User: I have a nanobody designed against a Nitrospinota bacterium protein containing a bacteriophage CI repressor N-terminal domain. How does it sit?

Target: MNTVKPAIRSAKLKTFKERLQYLIGDTKPYAWCKQVGIEKGLFQYYWQKGKIPKYENLLKIRNHTGCSLDWLMSGDGDPYPDRVEDMEAAVKKLTGHIDDQIDRLERMIDRLAKLKSKAEGLRKRR

Starting design: QVQLVETGGGLVQPGGSLRLSCTASGFTISDNLATWYRQAPGKQRELVAVISSDGDGTNYTDSVRGRFTISRDNTKNMVYLQMNSLKPEDTAVYYCNVLAEFSWGQGTQVTVSS

Computed backbone of the complex, before any changes:
């Protein structure tokens, strides 16, 4: 169950330290690490010094926040890929792809109609 | 003595502008994410804007996008929030936050009223 809700999504954050600070948000780091299930002494190195957690602790962070581990480790991509993006933007992209395919089909149909007409003309001259 | 001090708040009319400043002392902000939050009376604190340590990455909550601009000057150890086209719903105490030392300032009051 994800109890953290991001207010801001796609900031470009170049370091692990910054990305972890983003996930913590306005929560006190001590309270946040208890929610995540990481021991506070160990967690202090992550958020203050930028030490990379072991895989087990990365999973705890992902499970609590719903974040992408690829984003957390690299900074690339959407921090929350499983969260529904702006529904309007997603529909607009899909609609644009559909319109493009319709345009391509219309051009193909027109070309085939011209070839059919030409072939019929050639048959009549024989 | 780690300290963050917010300044620049005040009373303005709707449509007006203010520039908030956040000065850090006792620590260096240059390696850290910086954020602006605001809290209106009786409301939960909400995130307003975020800026990456090098200043290249910014983002904003939807209600202020296009009106507010976050920036920073790491050589002066400062973070800024330029607020344009202010609305009554922007009325709040504004806080600068840098989590490296879990530092909050006292905030600066912004009041937008006719």
């Amino acid at each position: 169950m994800n109890t953290v809700k991001p207010a801001i999504r796609s900031a470009k954050l170049k370091t692990f330290k910054e990305r972890l600070q983003y996930l913590i948000g306005d929560t006190k780091p001590y309270a946040w690490c208890k929610q995540v299930g990481i021991e506070k002494g160990l967690f202090q190195y992550y958020w203050q010094k930028g030490k990379i957690p072991k895989y087990e602790n990365l999973l705890k962070i992902r499970n609590h926040t719903g974040c992408s581990l690829d984003w957390l480790m690299s900074g690339d991509g959407d921090p929350y890929p499983d969260r529904v993006e702006d529904m309007e933007a997603a529909v607009k992209k899909l609609t644009g792809h559909i319109d493009d395919q319709i345009d391509r089909l219309e051009r193909m149909i027109d070309r085939l109609a011209k070839l059919k007409s030409k072939a019929e003309g050639l048959r009549k001259r024989r | 003595q780690v300290q963050l001090v917010e300044t620049g708040g005040g009373l303005v009319q709707p449509g007006g502008s203010l520039r908030l400043s956040c000065t850090a002392s006792g620590f260096t902000i240059s390696d850290n994410l910086a954020t602006w939050y605001r809290q209106a009376p009786g409301k939960q604190r909400e995130l307003v804007a975020v800026i990456s340590s090098d200043g290249d990455g910014t983002n904003y909550t939807d209600s202020v996008r296009g009106r507010f601009t976050i920036s920073r000057d790491n050589t002066k150890n400062m973070v800024y929030l330029q607020m344009n086209s202010l609305k009554p719903e922007d009325t709040a105490v504004y806080y600068c936050n840098v989590l490296a030392e879990f530092s909050w300032g006292q905030g600066t009051q912004v009041t937008v009223s006719s």

Advisor: All structures and binding outcomes here are computed, not measured. Numbering is sequential along each chain.

In the binder's CDR1, Leu33 nestles among target Leu13, Gln21 and Tyr22. In CDR2, Ser53 hydrogen-bonds to target Glu18, while Asp54 and Asp56 form salt bridges with target Lys14. In CDR3, Leu99 and Phe102 cover target Ile24, Lys28 and Pro29. Framework residues Tyr37, Arg45 and Trp104 surround target Asp26. This design is our first template, the running best on which each candidate is built.

User: What happens with Leu33→Trp and Ser53→Tyr?

Advisor: Leu33 lies against target Leu13, Gln21 and Tyr22, and Ser53 bonds to target Glu18. The candidate is predicted to bind far more weakly. No reliable pose emerges, perhaps because two large rings crowd the target helix.

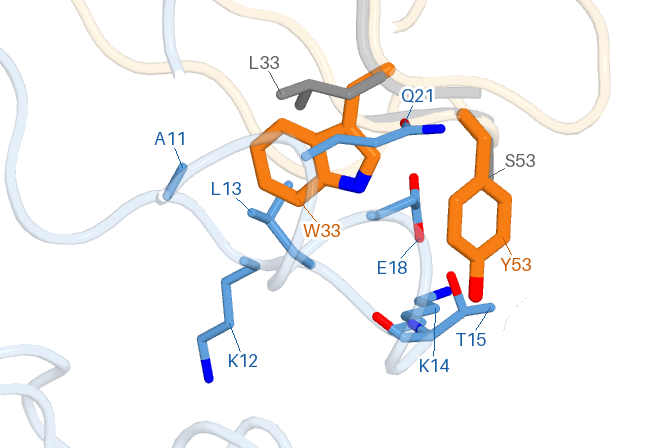
Leu33→Trp and Ser53→Tyr are overlaid on the template's pose near target Leu13, Glu18 and Gln21, with old side chains gray, new ones orange and target residues blue. Each close-up shows one of several predicted models, with close polar atoms joined by dashes; a bond that most other predictions lack is treated as absent in the text.

User: And Leu99→Asn with Phe102→Ser?

Advisor: Leu99 rests on target Ile24, and Phe102 on target Lys28 and Pro29. Predicted binding is about the same, so the template stays. Asn99 only grazes target Trp47, and Ser102 its old partners. Binder Asn59 gains a hydrogen bond to the backbone of target Arg9, which may offset the lost packing.

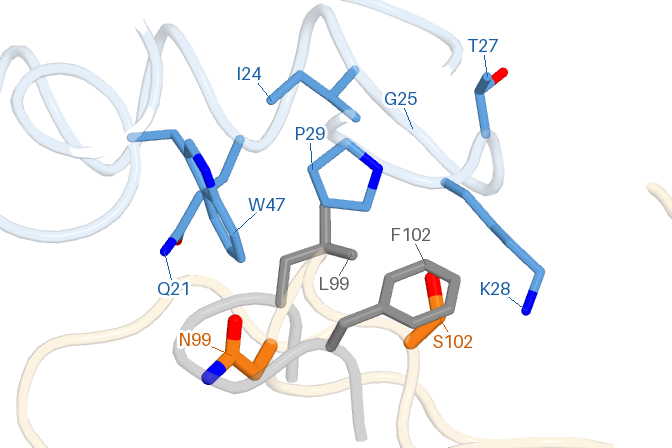
Leu99→Asn and Phe102→Ser appear with target Ile24, Lys28, Pro29 and Trp47.

User: What about Leu33→Ile and Ser52→Tyr?

Advisor: Leu33 contacts target Leu13, Gln21 and Tyr22, while Ser52 skims target Lys12, Leu13 and Glu18. This is expected to be a much weaker binder, and its placement is uncertain. Isoleucine branches nearer the backbone and tyrosine adds bulk, so either could spoil the fit.

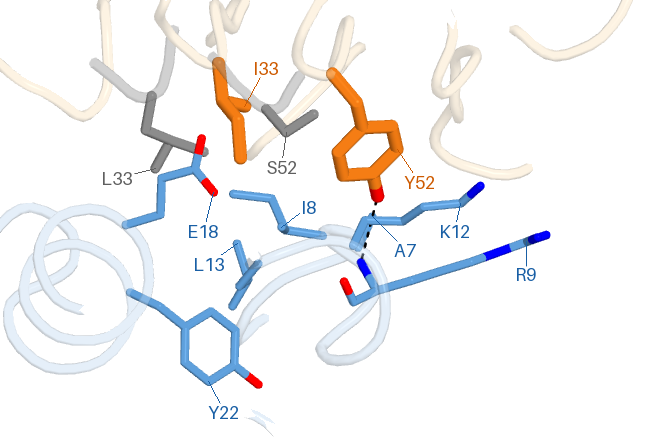
Leu33→Ile and Ser52→Tyr are shown beside target Lys12, Leu13, Glu18 and Tyr22.

User: How do Gly57→Ser and Phe102→Tyr fare?

Advisor: Gly57 hardly reaches target Lys12, and Phe102 covers target Lys28 and Pro29. The candidate is predicted to bind more tightly and becomes the template. Ser57 leans on target Lys12 and hydrogen-bonds to its backbone, while Tyr102 keeps the ring's contacts. The added bond is a plausible cause, though neither edit is tested alone.

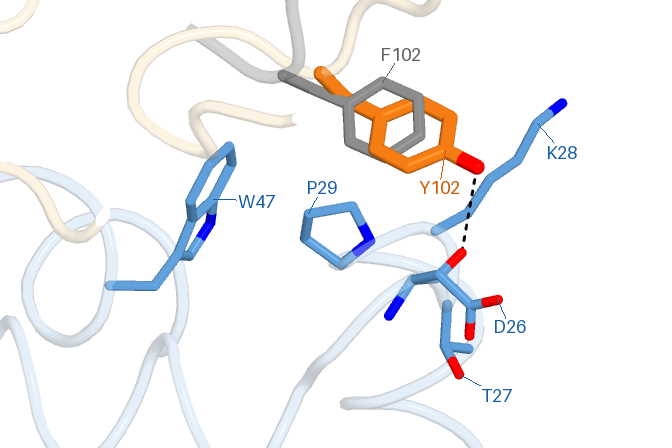
Phe102→Tyr is drawn with target Lys28, Pro29 and Trp47.

User: What of Asp56→Ser and Tyr102→Val?

Advisor: Asp56 pairs with target Lys14, and Tyr102 lies over target Lys28 and Pro29. A far weaker binder is expected. The salt bridge disappears, Val102 finds no lasting partner, and binder Leu99 loses its packing as Ala100 and Glu101 meet target Trp47. Both the lost charge and the rearranged CDR3 contacts may contribute.

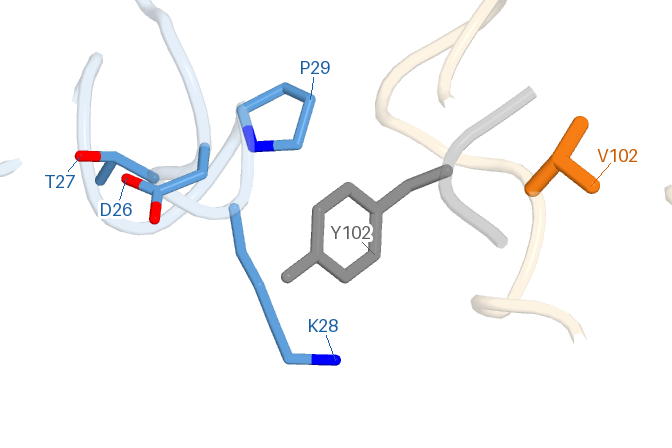
Tyr102→Val appears beside target Lys28 and Pro29.

User: And Ala100→Ser with Glu101→Gly?

Advisor: Ala100's backbone hydrogen-bonds to target Gln48, which Glu101 only brushes. This candidate is expected to be a stronger binder, and both edits join the template. Ser100 now meets target Ile24, Gly101 bonds backbone to backbone with target Thr27, and Tyr102 reaches target Trp47, though some contacts elsewhere lapse. Glycine's flexibility may let CDR3 settle against the target loop.

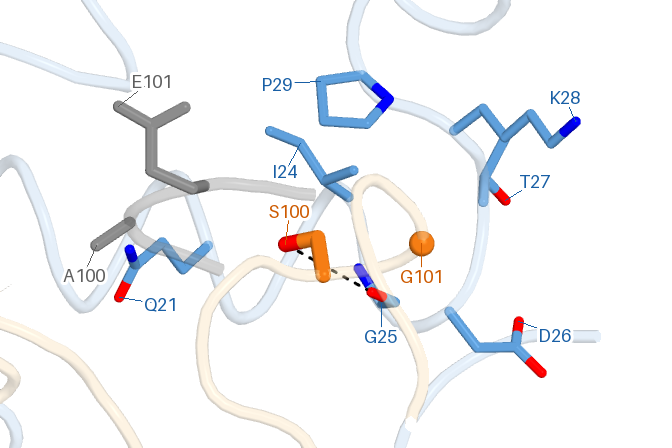
Ala100→Ser and Glu101→Gly are shown near target Ile24 and Thr27, with the old binder overlaid on the new pose.

User: What do Val98→Thr and Tyr102→Leu do?

Advisor: Val98 grazes target Gln21, and Tyr102 now sits against target Pro29, Tyr30 and Trp47. The candidate is predicted to bind much more weakly. Thr98 remains peripheral, while Leu102 misses target Tyr30. Losing the flat ring may matter, as may making position 98 polar.

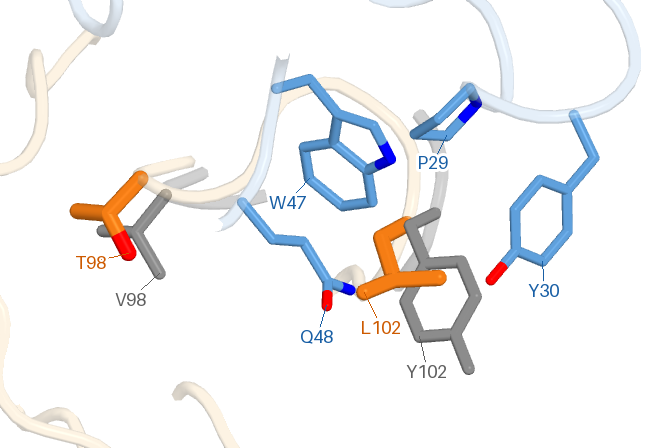
Tyr102→Leu and Val98→Thr appear with target Pro29, Tyr30 and Trp47.

User: How about Leu33→Ser and Gly101→Glu?

Advisor: Leu33 touches target Leu13, Glu18, Gln21 and Tyr22, and Gly101 bonds to target Thr27. The expectation is a far weaker binder, with no dependable pose. Serine probably leaves the hydrophobic patch unfilled, and restoring glutamate may disturb CDR3's new path.

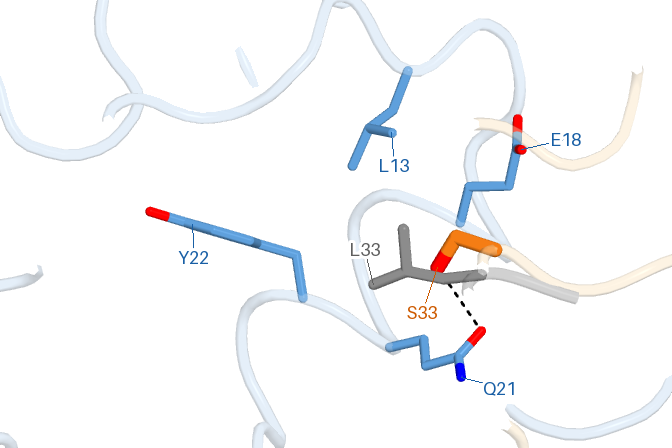
Leu33→Ser is drawn among target Leu13, Glu18, Gln21 and Tyr22.

User: And Asn59→His with Tyr102→Asp?

Advisor: Asn59 skims target Arg9, Ser10 and Ala11, while Tyr102 contacts target Pro29, Tyr30 and Trp47. This one is predicted to bind more weakly. His59 picks up target Ile8, but Asp102 loses target Tyr30, and binder Leu99 leaves target Trp47. A carboxylate likely suits this largely nonpolar surface poorly.

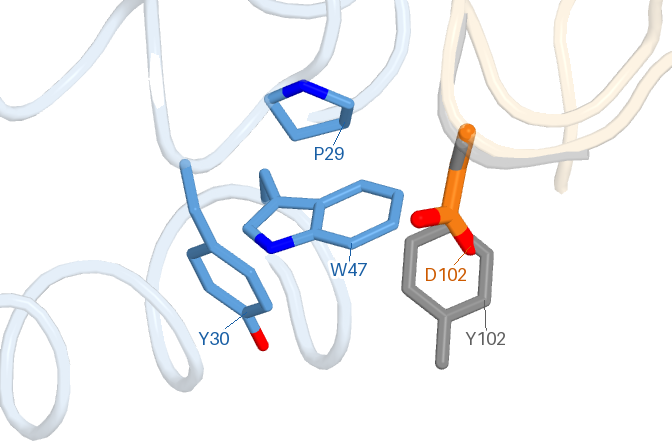
Tyr102→Asp is shown against target Pro29, Tyr30 and Trp47.

User: What follows from Asn32→Thr and Leu33→Gln?

Advisor: Asn32 hydrogen-bonds to target Gln21, and Leu33 fills the patch by target Leu13 and Tyr22. A much weaker binder is expected, and it cannot be placed reliably. Burying a polar amide could be costly, and threonine may not preserve the hydrogen bond.

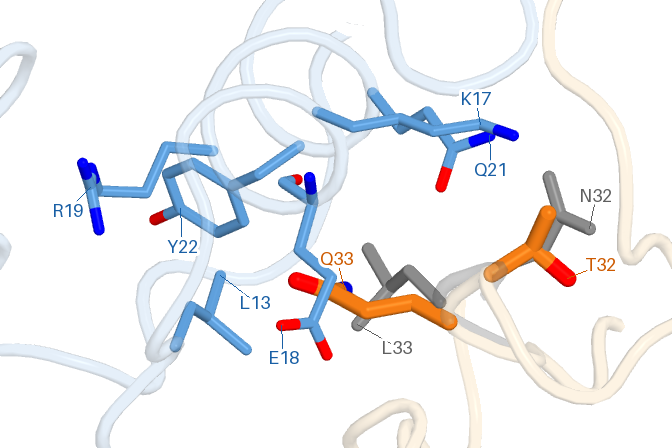
Leu33→Gln and Asn32→Thr are overlaid on the template's pose near target Leu13, Gln21 and Tyr22.

User: What about Ser53→Gly and Tyr102→His?

Advisor: Ser53 holds target Glu18 through both hydroxyl and backbone, and Tyr102 meets target Pro29, Tyr30 and Trp47. Predicted binding is essentially unchanged, and the template stands. Gly53 keeps the backbone bond, and His102 still touches target Pro29 and Trp47. This suggests that the serine hydroxyl and the contact with target Tyr30 are dispensable.

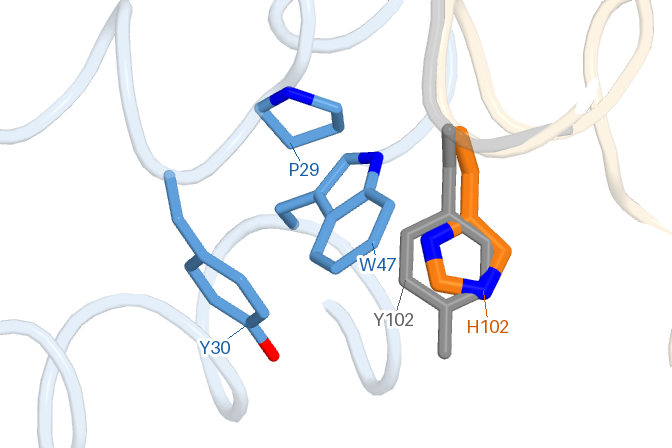
Tyr102→His appears beside target Pro29, Tyr30 and Trp47.

User: And Val50→Gln with Ser53→Ala?

Advisor: Val50 has no persistent target contact, while Ser53 bonds to target Glu18. The candidate is predicted to bind more tightly, making it the new template. Gln50 lightly brushes target Ile8 and Tyr22, and Ala53 retains the packing and backbone bond with target Glu18. These small contact changes don't clearly explain the gain.

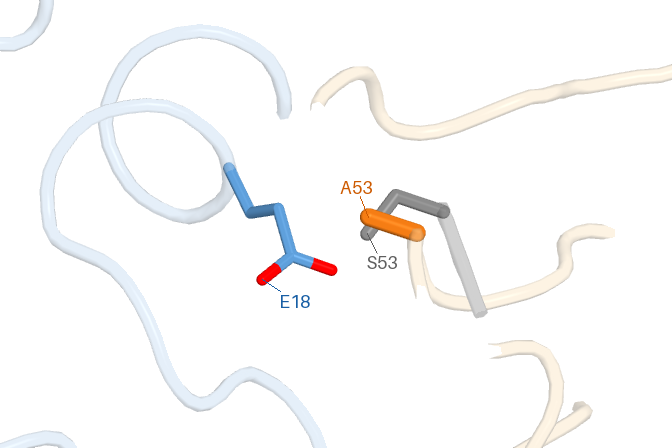
Ser53→Ala is shown with target Glu18.

User: How do Ile51→Trp and Ala53→Tyr fare?

Advisor: Ile51 makes no stable target contact, and Ala53 sits against target Glu18. This is expected to be a far weaker binder, without a trustworthy pose. Tyrosine may be too large beside the helix, and tryptophan could disrupt the nanobody's own packing.

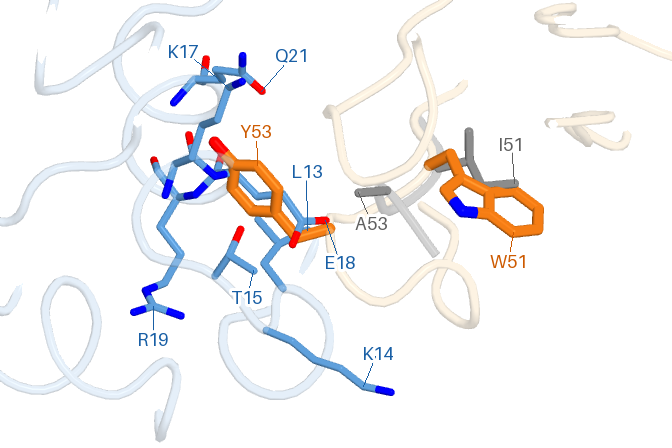
Ala53→Tyr and Ile51→Trp are overlaid on the template's pose near target Lys14, Lys17 and Glu18.

User: What happens with Leu33→His and Gly101→Ser?

Advisor: Leu33 nestles by target Leu13 and Tyr22, and Gly101 pairs with the backbone of target Thr27. The candidate is predicted to bind far more weakly, and its pose is unresolved. A polar ring may fit leucine's site badly, or serine may restrict the CDR3 backbone.

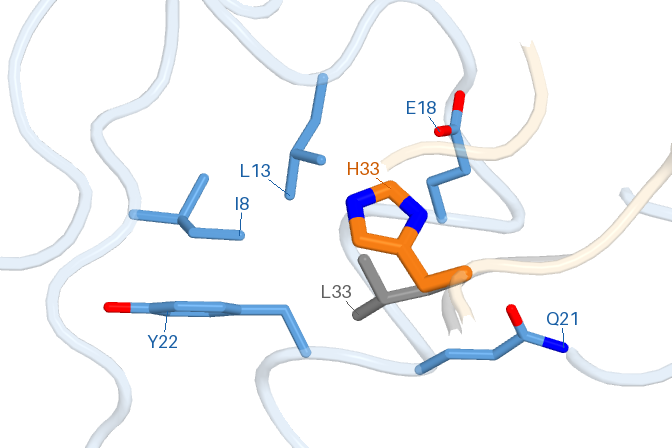
Leu33→His is overlaid on the template's pose among target Leu13, Glu18, Gln21 and Tyr22.

User: And Leu33→Phe with Ser100→Gly?

Advisor: Leu33 occupies that same patch, and Ser100 rests on target Ile24. A much weaker binder is expected, with no clear placement. Phenylalanine is hydrophobic but may have an unsuitable shape, while glycine removes a contacting side chain and could loosen the loop.

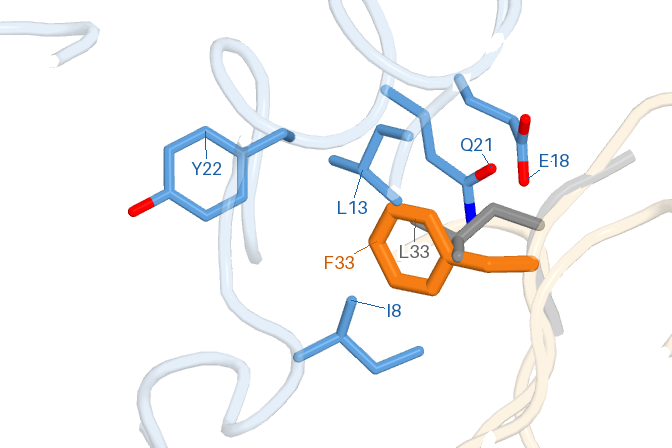
Leu33→Phe is drawn with target Leu13, Glu18, Gln21 and Tyr22.

User: What of Gly101→Pro and Tyr102→Val?

Advisor: Gly101 bonds to target Thr27, and Tyr102 covers target Pro29, Tyr30 and Trp47. This pair is predicted to bind much more weakly. Neither new residue holds a target contact, and binder Ser100 slips off target Ile24. Proline lacks an amide hydrogen and constrains the backbone, which, with the missing ring, may dislodge CDR3.

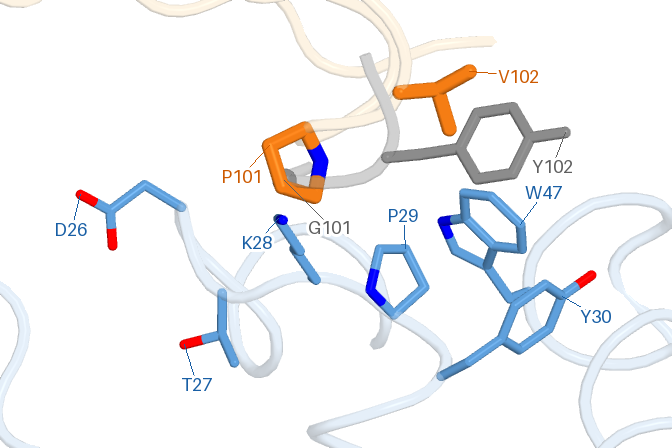
Gly101→Pro and Tyr102→Val appear near target Thr27, Pro29, Tyr30 and Trp47.

User: How about Gln50→Val and Tyr102→Pro?

Advisor: Gln50 skims target Ile8 and Tyr22, while Tyr102 lies on target Pro29, Tyr30 and Trp47. The candidate is expected to be a far weaker binder and has no convincing pose. Earlier templates accommodate Val50, so proline distorting CDR3 is the likelier cause.

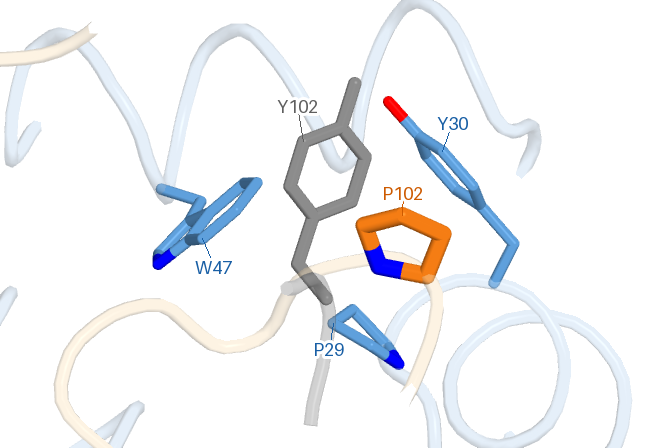
Tyr102→Pro is shown beside target Pro29, Tyr30 and Trp47.

User: And Ala53→Pro with Ser100→Gly?

Advisor: Ala53's backbone hydrogen-bonds to target Glu18, and Ser100 touches target Ile24. The result is predicted to bind far more weakly, with its position undetermined. Proline cannot donate a backbone hydrogen bond, which may break that link, though Gly100 could also contribute.

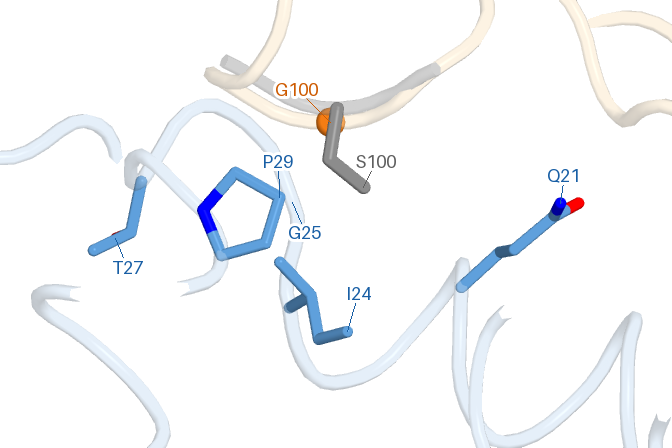
Ser100→Gly is drawn near target Gln21, Ile24 and Thr27.

User: What do Gln50→Trp and Gly101→Leu do?

Advisor: Gln50 grazes target Ile8 and Tyr22, and Gly101 bonds to target Thr27. This candidate is expected to be a much weaker binder. No reliable pose is available to explain why, but added bulk at either site could hold the surfaces apart.

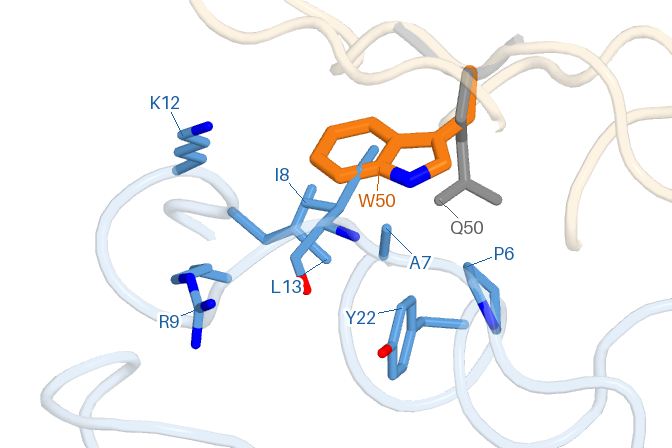
Gln50→Trp is overlaid on the template's pose near target Ile8, Leu13 and Tyr22.

User: Which design comes out best?

Advisor: It carries Val50→Gln, Ser53→Ala, Gly57→Ser, Ala100→Ser, Glu101→Gly and Phe102→Tyr. It is predicted to bind far more tightly than the starting design, with a confidently modelled interface.

Final design: QVQLVETGGGLVQPGGSLRLSCTASGFTISDNLATWYRQAPGKQRELVAQISADGDSTNYTDSVRGRFTISRDNTKNMVYLQMNSLKPEDTAVYYCNVLSGYSWGQGTQVTVSS

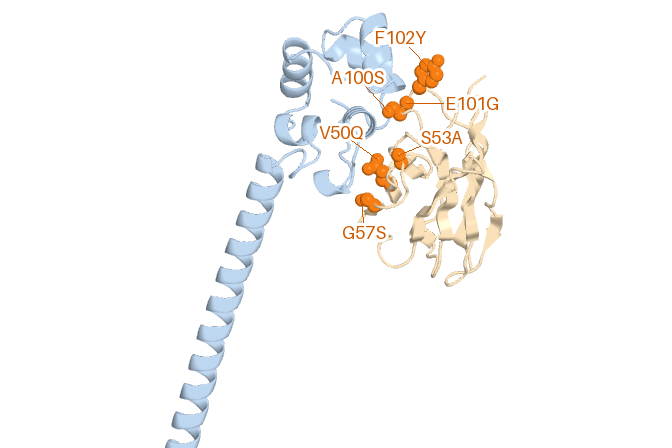
The whole final complex shows the target in pale blue and the binder in pale orange, with side chains that differ from the start as orange spheres.

User: So what does this target want from a binder?

Advisor: Because the edits come in pairs, individual preferences are inferences. The predictions favor leucine at binder position 33, against target Leu13, Glu18, Gln21 and Tyr22. Every candidate replacing it is expected to be a far weaker binder. Position 53 suits a small residue whose backbone can bond to target Glu18, with Gln50 and Ser57 as its favored CDR2 companions.

In CDR3, they favor Ser100 on target Ile24, Gly101 along the backbone of target Thr27, and an aromatic ring at 102 over target Pro29 and Trp47. Tyrosine or histidine serves there, although serine is tolerated alongside Asn99 in the starting loop.

The best design also holds a polar rim: binder Asp54 and Asp56 with target Lys14, binder Asp31 with target Lys17, binder Asn32 with target Gln21, and framework Tyr37, Arg45 and Trp104 around target Asp26.

The predictions argue against bulky aromatics at binder positions 50 to 53, proline at 53, glycine at 100, replacing Gly101, and valine, leucine, proline or aspartate at 102.